Side-chain swaps in a nanobody against a bacterial dehydratase

We start with a 114-residue nanobody, modelled against a dehydratase from an Actinomycetota bacterium. The target sequence may cover just one domain of the enzyme.

The target: MTLISYCDLHVGLELPAQEFVFTRVDLIKYAGASGDFNVIHWNERVATEVGLPSVIAHGMLTMGTVIRVVTDWLGDPGKITSYSARFTRPIPVPDSDEGATIKVTAKITELLENNQAVISILAIHNDVTVLAKTVVTVTLAS

The starting nanobody: DVQLQESGGGLVQAGGSLRLSCAASGSIDSFNVKGWWRQAPGKEREFVARILEDELEYLADSVKGRFTISIDSAENTLALQMNRLKPEDTAVYYCFAIGLHSYWGQGTQVTVSS

Here is the predicted structure of the unmutated complex.
């Protein structure tokens, strides 16, 4: 993996886009790992009764997944100095092998002092923004 | 082991307003979804409004623009502000809180006269 050089960056540079899939099994695995067993993540009857389209993905699972558009590009997740996210809609995960697909794009929006860059992430599920204006700051090699 | 108690129901003329409150005996912070159902005589229970993660509000089409849902974390209460009430809003209103377990209150009657 070639290190990303700060000198080669420009505002508007797009990172390689990625797609990620959540299945109901993925939510069960995450619940076990995180300890977050809220019924809206595994019980469809309750989720729909409270005005959700179905069982929904954990917000923290979504954050930890979509950041890979940056970390795969960097090669070293330790280069991230800040990460904030903005949720705009829940992500319904159907009871299907196909699951829910999240399309993720990212681009450089600022170049800062000390080899830092600001990256904006956009996540889309079924043509609807579910995670927008998510901002990541990274420190890069010269 | 959270208990929920609704208050603020009553009789009101069409076009009027009521504010329902739901007090919790335990910490409401442990619940990711909080909201309100209602049930009119002879009808099935109907979703009214919820807040997801104390941030993402969603209201049923029948009440959108007239009702507002909110949380007062300091008072550990959930509220439903109901404006421009119509006779078809007549129902028993229940609050709910959903986390590892699901909890409902006993309900409070709202009656809207024409």
């Amino acid at each position: 993996m070639t290190l990303i050089s700060y000198c080669d960056l420009h505002v508007g540079l797009e990172l390689p886009a990625q797609e990620f899939v959540f299945t109901r099994v993925d939510l069960i695995k995450y619940a076990g790992a995180s300890g977050d067993f809220n019924v809206i993540h595994w019980n469809e009857r309750v989720a729909t009764e409270v005005g959700l389209p179905s069982v929904i993905a954990h917000g923290m699972l979504t954050m930890g997944t979509v950041i890979r558009v940056v970390t795969d590009w960097l090669g070293d997740p330790g280069k991230i100095t800040s990460y904030s996210a903005r949720f705009t809609r829940p992500i319904p995960v159907p009871d299907s092998d196909e699951g829910a697909t999240i399309k993720v794009t990212a681009k450089i929006t600022e170049l800062l002092e000390n080899n830092q860059a600001v990256i904006s992430i956009l996540a889309i599920h079924n043509d609807v923004t579910v995670l927008a204006k998510t901002v990541v700051t990274v420190t890069l090699a010269s | 082991d959270v208990q929920l108690q609704e208050s603020g129901g009553g009789l009101v003329q069409a076009g009027g307003s009521l504010r329902l409150s739901c007090a919790a005996s335990g910490s409401i912070d442990s619940f990711n979804v909080k909201g309100w159902w209602r049930q009119a005589p002879g009808k099935e229970r109907e979703f009214v409004a919820r807040i997801l993660e104390d941030e993402l509000e969603y209201l049923a089409d029948s009440v959108k623009g007239r009702f507002t849902i909110s949380i007062d974390s300091a008072e550990n209460t959930l509220a439903l502000q109901m404006n421009r009430l119509k006779p078809e809003d007549t129902a028993v209103y229940y609050c709910f809180a959903i986390g590892l377990h699901s909890y409902w209150g006993q309900g409070t009657q709202v009656t809207v006269s024409s």

Numbering runs sequentially along each chain, without an antibody scheme. Every structure and binding effect here is computed, and only experiments could confirm them.

Look at how the nanobody sits. Its CDR1 hydrogen-bonds through N32 to target N38, and lays V33 against target I40 and V50. Framework W37 hydrogen-bonds to the backbone of target E49, while framework F47 covers target V50 and G51. In CDR2, L52 meets target I56 and P90, and L56 meets target T88 and R89. In CDR3, F96 rests on target V50, I98 on target V46 and V50, and L100 on target F37, while G99 forms a backbone-to-backbone hydrogen bond with target V39.

Each mutant is compared with its parent, the best design up to that point.

1. The model suggests that G99D leaves affinity about where it was. The CDR3 bond to target V39 uses only backbone atoms, and aspartate keeps it. Nearby, though, binder N32 loses its hold on target N38. The added side chain brings no evident benefit, so we keep glycine.

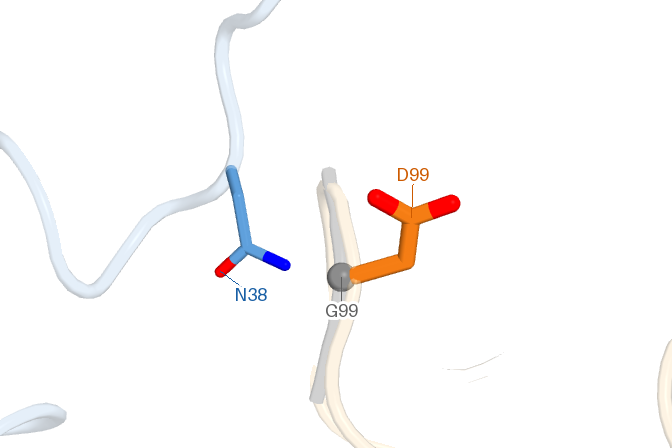
G99D beside target N38, with the old side chain in gray, the new one in orange and target residues in blue. Only one of the repeated predictions is pictured each time, with dashes for its possible hydrogen bonds; the text goes by what most predictions agree on, which may be fewer bonds.

2. Next, D54G with Y58L in CDR2: probably looser than the parent, by prediction. Position 54 has no steady target contact either way, and L58 settles against target G51, which tyrosine only grazed. The contacts don't explain the loss, though glycine might make the loop floppier. Neither swap stays.

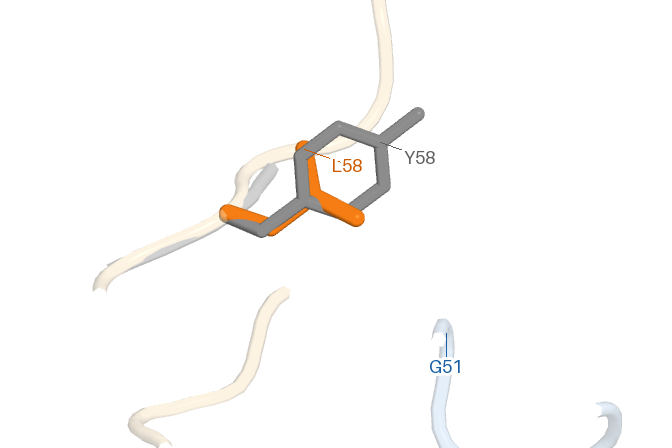
Y58L near target G51.

3. Following S102L, predicted binding is essentially unaltered. The CDR3 serine only brushed target V39 and V46, whereas leucine sits against V46. Binder I98 trades that valine for target V39 and I40, and binder R50 gains a hydrogen bond to the backbone of target G51. The rearrangement yields no net gain, and the parent stands.

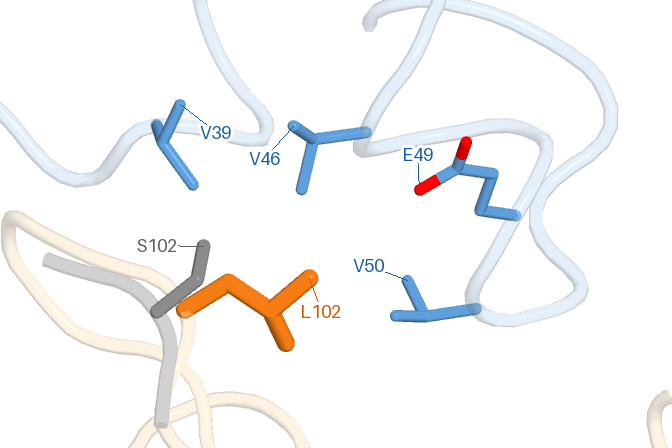
S102L with target V39, V46, E49 and V50.

4. The V33W mutant is predicted to lose a great deal of affinity. Valine in CDR1 fitted against target I40 and V50, and with tryptophan the model cannot place the nanobody reliably. Both side chains are hydrophobic, so the likely trouble is fitting a large double ring into a valine's space. We keep V33.

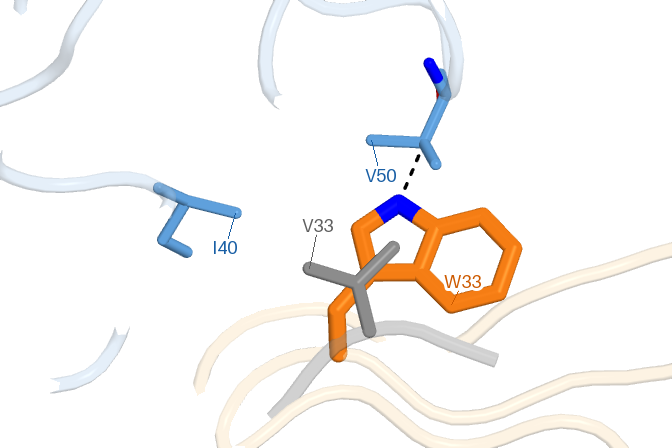
V33W beside target I40 and V50.

5. Bottom line on F96H with L100S: much poorer predicted binding, and no trustworthy pose. In the parent, these CDR3 residues cover target V50 and F37, respectively. Both swaps put polar groups where hydrophobic ones met hydrophobic partners. We can't divide the blame between them, and both are dropped.

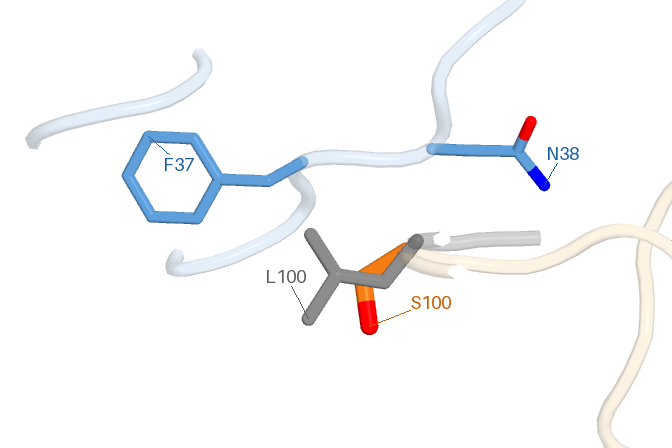
L100S near target F37 and N38.

6. For I28V, the model expects binding to rise. Neither isoleucine nor valine at this CDR1 position touches the target steadily, so the contacts offer no explanation. Removing one carbon might change how the loop settles, but that is a guess. This mutant becomes the parent.

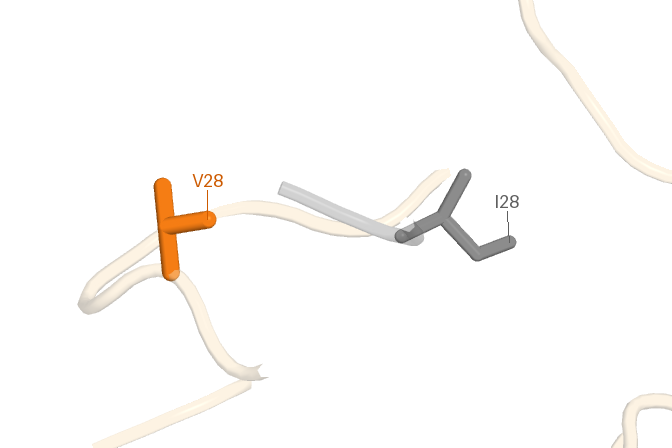
I28V, with the old binder laid onto the new pose and no target residue close enough to draw.

7. The model suggests that E57T, I98V and G99D together leave affinity lower than before. Position 57 in CDR2 stays off the target. The shorter V98 keeps target V46 but lets go of V50, and D99 preserves the backbone bond to target V39. Thinner packing could matter, but no swap is isolated here. The parent stays.

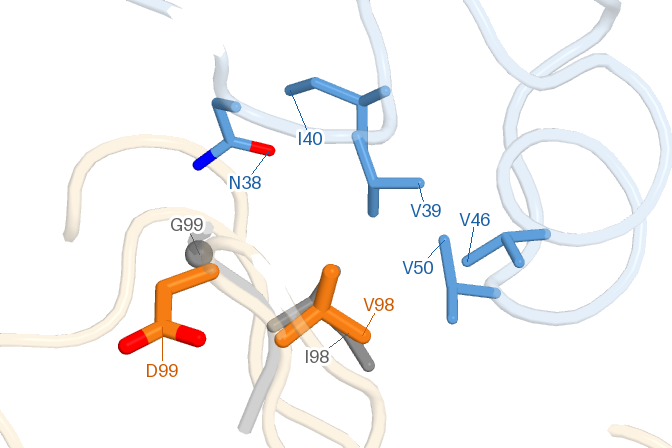
I98V and G99D with target N38, V39, I40, V46 and V50.

8. Now N32Y, E55D and S102M: probably far looser than the parent, in the model. Y32 gives up the hydrogen bond to target N38 and leans on target I56, which binder L52 no longer contacts. The parent's E55, in CDR2, forms a salt bridge with target R86. Aspartate loses it, plausibly because it is one carbon shorter. M102 merely skims target V46 and V50. The lost polar pairings are likely contributors, and we discard all three swaps.

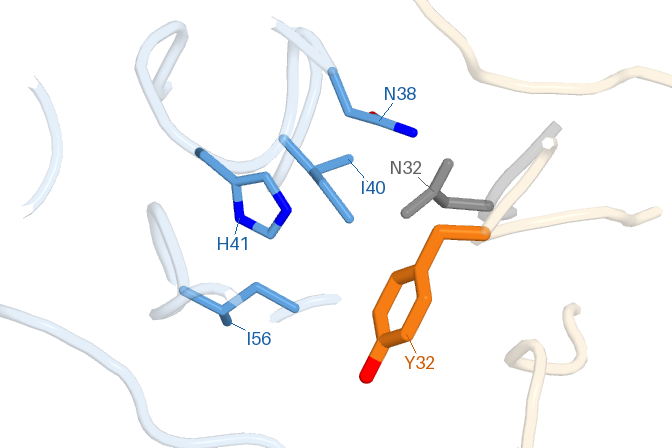
N32Y among target N38, I40, H41 and I56.

9. Following G99N, predicted binding is reduced. The backbone bond to target V39 survives, so the contacts don't show why. Glycine may suit a tight spot in CDR3, although the similarly sized aspartate was tolerated in the starting design. G99 stays.

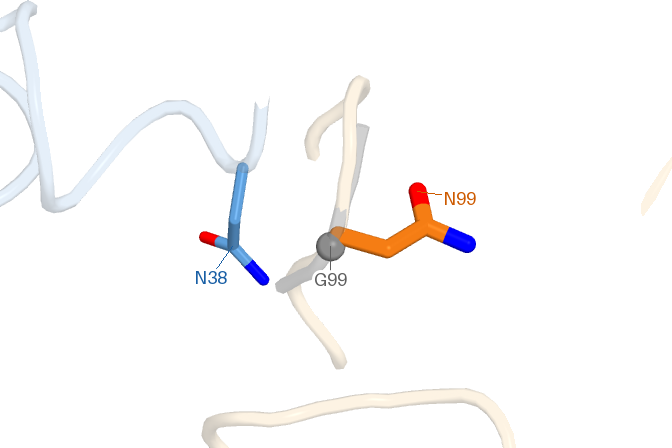
G99N beside target N38.

10. The mutant carrying E55S and Y58R loses affinity in the prediction. Serine has neither the charge nor the reach of glutamate, and the salt bridge to target R86 disappears. R58 only grazes target G51, as tyrosine did. The missing bridge is the natural suspect, though the arginine may contribute. We keep the parent.

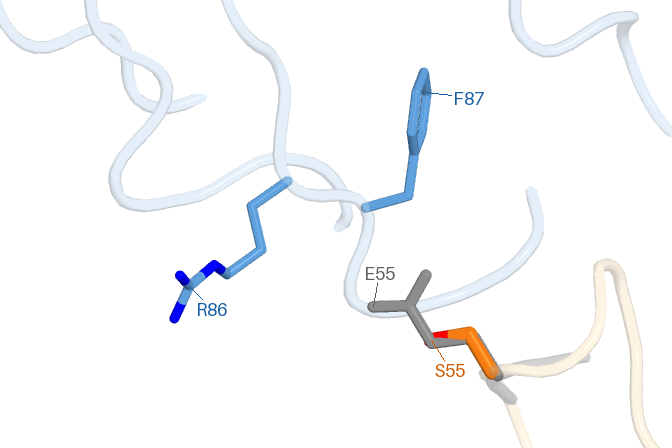
E55S near target R86 and F87.

11. Bottom line on L56T, G99V and L100M: predicted binding is far poorer, and the placement becomes uncertain. These swaps shorten the leucine lying on target T88 and R89, add a branched side chain at the backbone bond to target V39, and replace the leucine on target F37. Any of them could be responsible, and none goes forward.

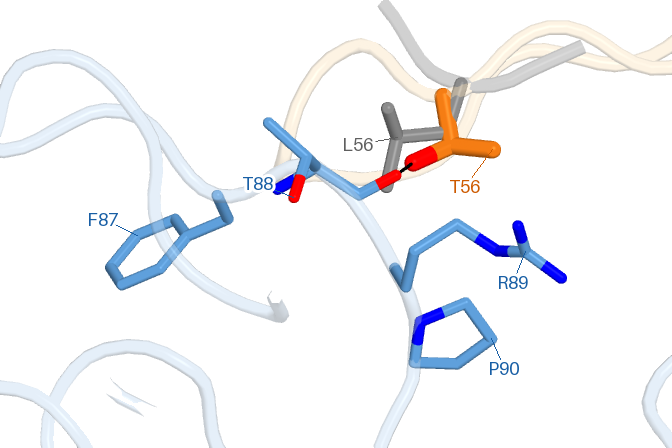
L56T with target F87, T88, R89 and P90.

12. For I98E, the model expects binding to fall sharply, and it finds no convincing pose. Isoleucine lay against V46 and V50 on a target helix. Burying a carboxylate among those valines would strip away its water without offering a partner, a likely reason for the loss. We retain I98.

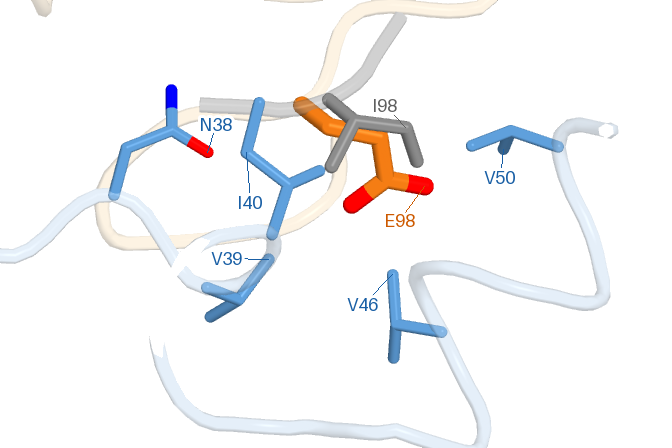
I98E with target N38, V39, I40, V46 and V50.

13. The model suggests that N32S, I98V and L100T together leave affinity higher than before. Serine keeps the hydrogen bond to target N38 with less packing. V98 holds target V46 but not V50, and T100 only brushes target F37, N38 and V39. Contact actually thins, so it doesn't explain the gain, though smaller side chains may let the loops seat more easily. Notice that I98V also appeared in mutant 7, with different company and the opposite outcome. All three swaps enter the new parent.

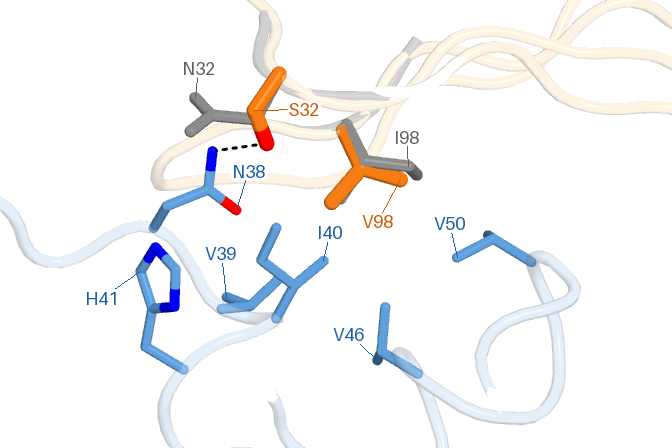
I98V and N32S with target N38, V39, I40, H41, V46 and V50.

14. Consider L56M: probably indistinguishable from the parent in predicted affinity. Methionine keeps this CDR2 position on target T88 and R89, and also reaches target F87. Its flexibility may offset the wider contact. Leucine remains.

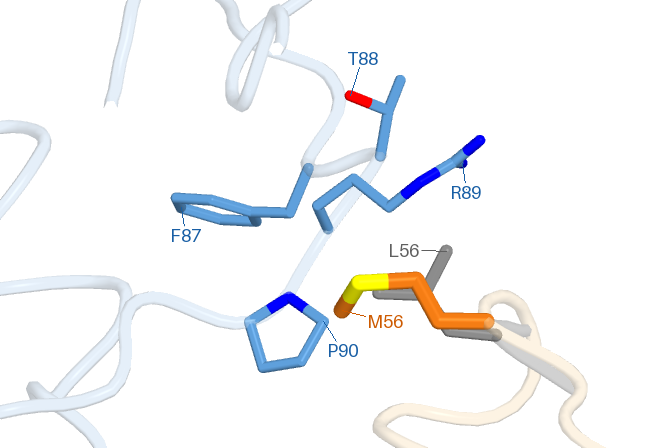
L56M against target F87, T88, R89 and P90.

15. Following E57T with S102L, predicted binding is enhanced. T57 makes no steady target contact, while L102 covers target V46, which serine only brushed. Binder V98 moves off that valine onto target I40 and V50, and gains a backbone hydrogen bond to target N38. S102L alone was neutral in mutant 3, so the benefit may depend on the intervening swaps or on T57. This is our new parent.

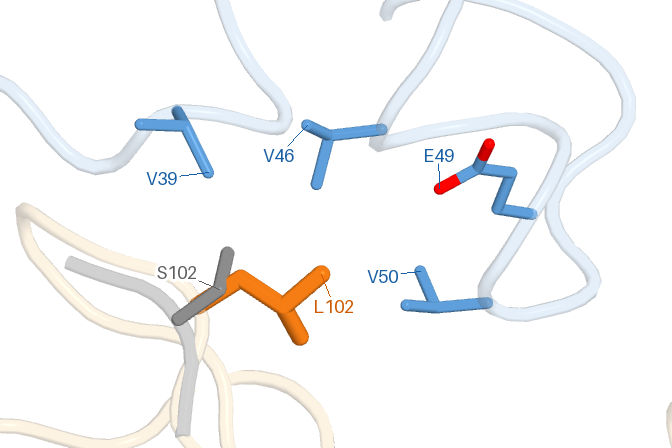
S102L with target V39, V46, E49 and V50.

16. The E55N, F96K mutant is predicted to lose affinity heavily, with no dependable pose. Asparagine removes the charge that paired with target R86, and lysine puts a charge where an aromatic ring covered target V50. Both changes plausibly hurt, echoing earlier combinations that altered these positions. Neither is kept.

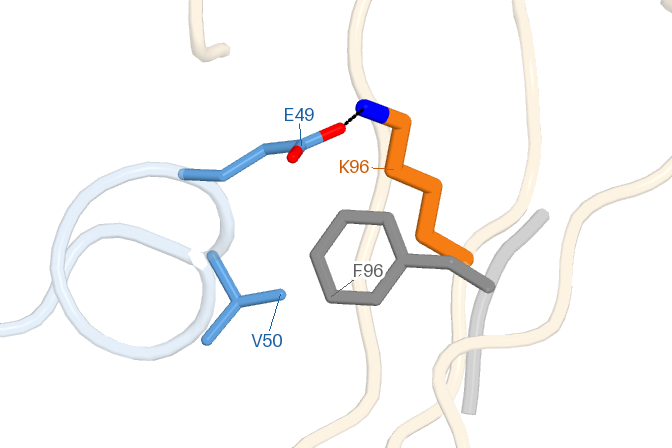
F96K near target E49 and V50.

17. Bottom line on S30G, L56M and G99D: much poorer predicted binding, in a different pose. In CDR1, position 30 loses its light touch on target N38. M56 leaves target T88 and R89, and D99 loses the bond to target V39, only grazing target I56. L56M and G99D were each neutral alone in earlier parents, but that doesn't convict S30G, since swaps can interact. The parent stands.

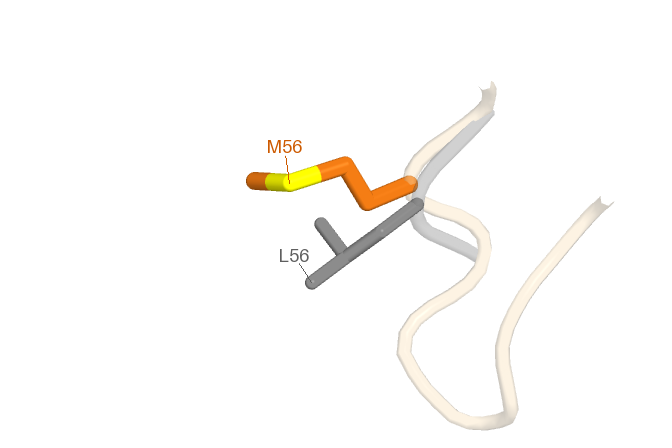
L56M, with the old binder laid onto the new pose and no target residue near enough to draw.

18. For G99R with L102D, the model expects binding to fall. R99 keeps the backbone bond to target V39. D102 still touches target V46, but brings a negative charge close to target E49. Binder V98 also loses its bond to target N38 and its packing on target I40. Charge repulsion and a disturbed CDR3 could both contribute, and we drop the pair.

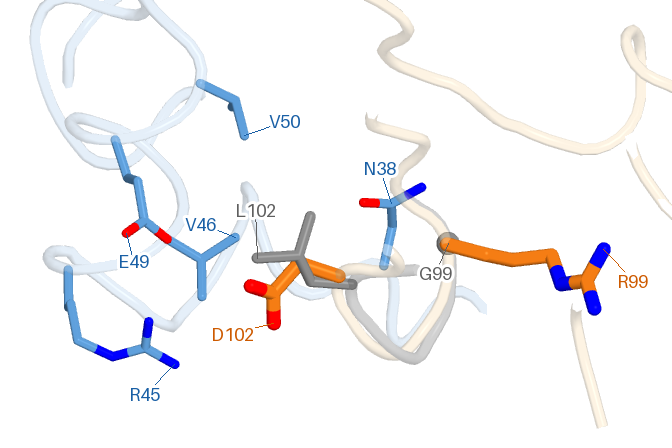
L102D and G99R with target N38, R45, V46, E49 and V50.

The best design overall is mutant 15, which carries I28V, N32S, E57T, I98V, L100T and S102L. It has a confidently modelled interface and is predicted to bind far better than the start.

Its sequence: DVQLQESGGGLVQAGGSLRLSCAASGSVDSFSVKGWWRQAPGKEREFVARILEDELTYLADSVKGRFTISIDSAENTLALQMNRLKPEDTAVYYCFAVGTHLYWGQGTQVTVSS

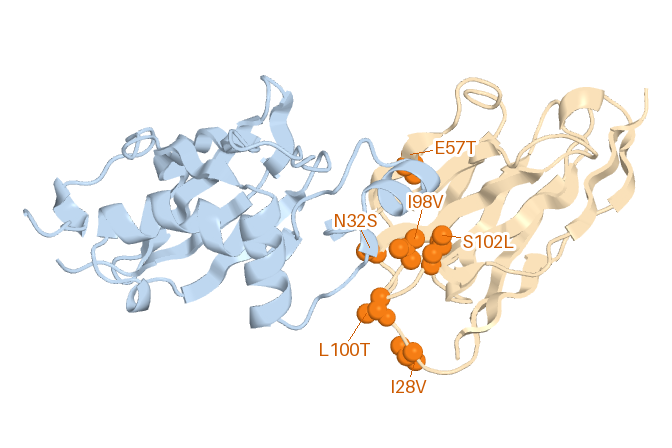
The whole final complex, with the target in pale blue, the binder in pale orange and side chains that differ from the start as orange spheres.

So what does this target want? The predictions favor well-fitted hydrophobic cover for its helical I40, V46 and V50. The binder supplies that with compact V33 and V98, aromatic F47 and F96, and L102. Alongside, binder L52 covers target I56 and P90, and leucine or methionine at 56 suits target T88 and R89.

Around that core, the predictions favor a small hydrogen-bonding residue at binder position 32 for target N38, and a glutamate at 55 to reach target R86. Glycine is the safest choice at 99, whose backbone pairs with target V39, and threonine at 100 is enough to rest on target F37. The best design also holds target E49 through framework W37 and a salt bridge from binder R45, and target G51 through binder R50, though none of these positions was varied.

The single swaps argue against great bulk at binder position 33 and negative charge at 98. With less certainty, the combinations argue against polar replacements for F96, giving up E55, and placing an acid at 102 beside target E49. Finally, more contact does not always mean better predicted binding, so the predictions favor judging each swap in the parent that will carry it.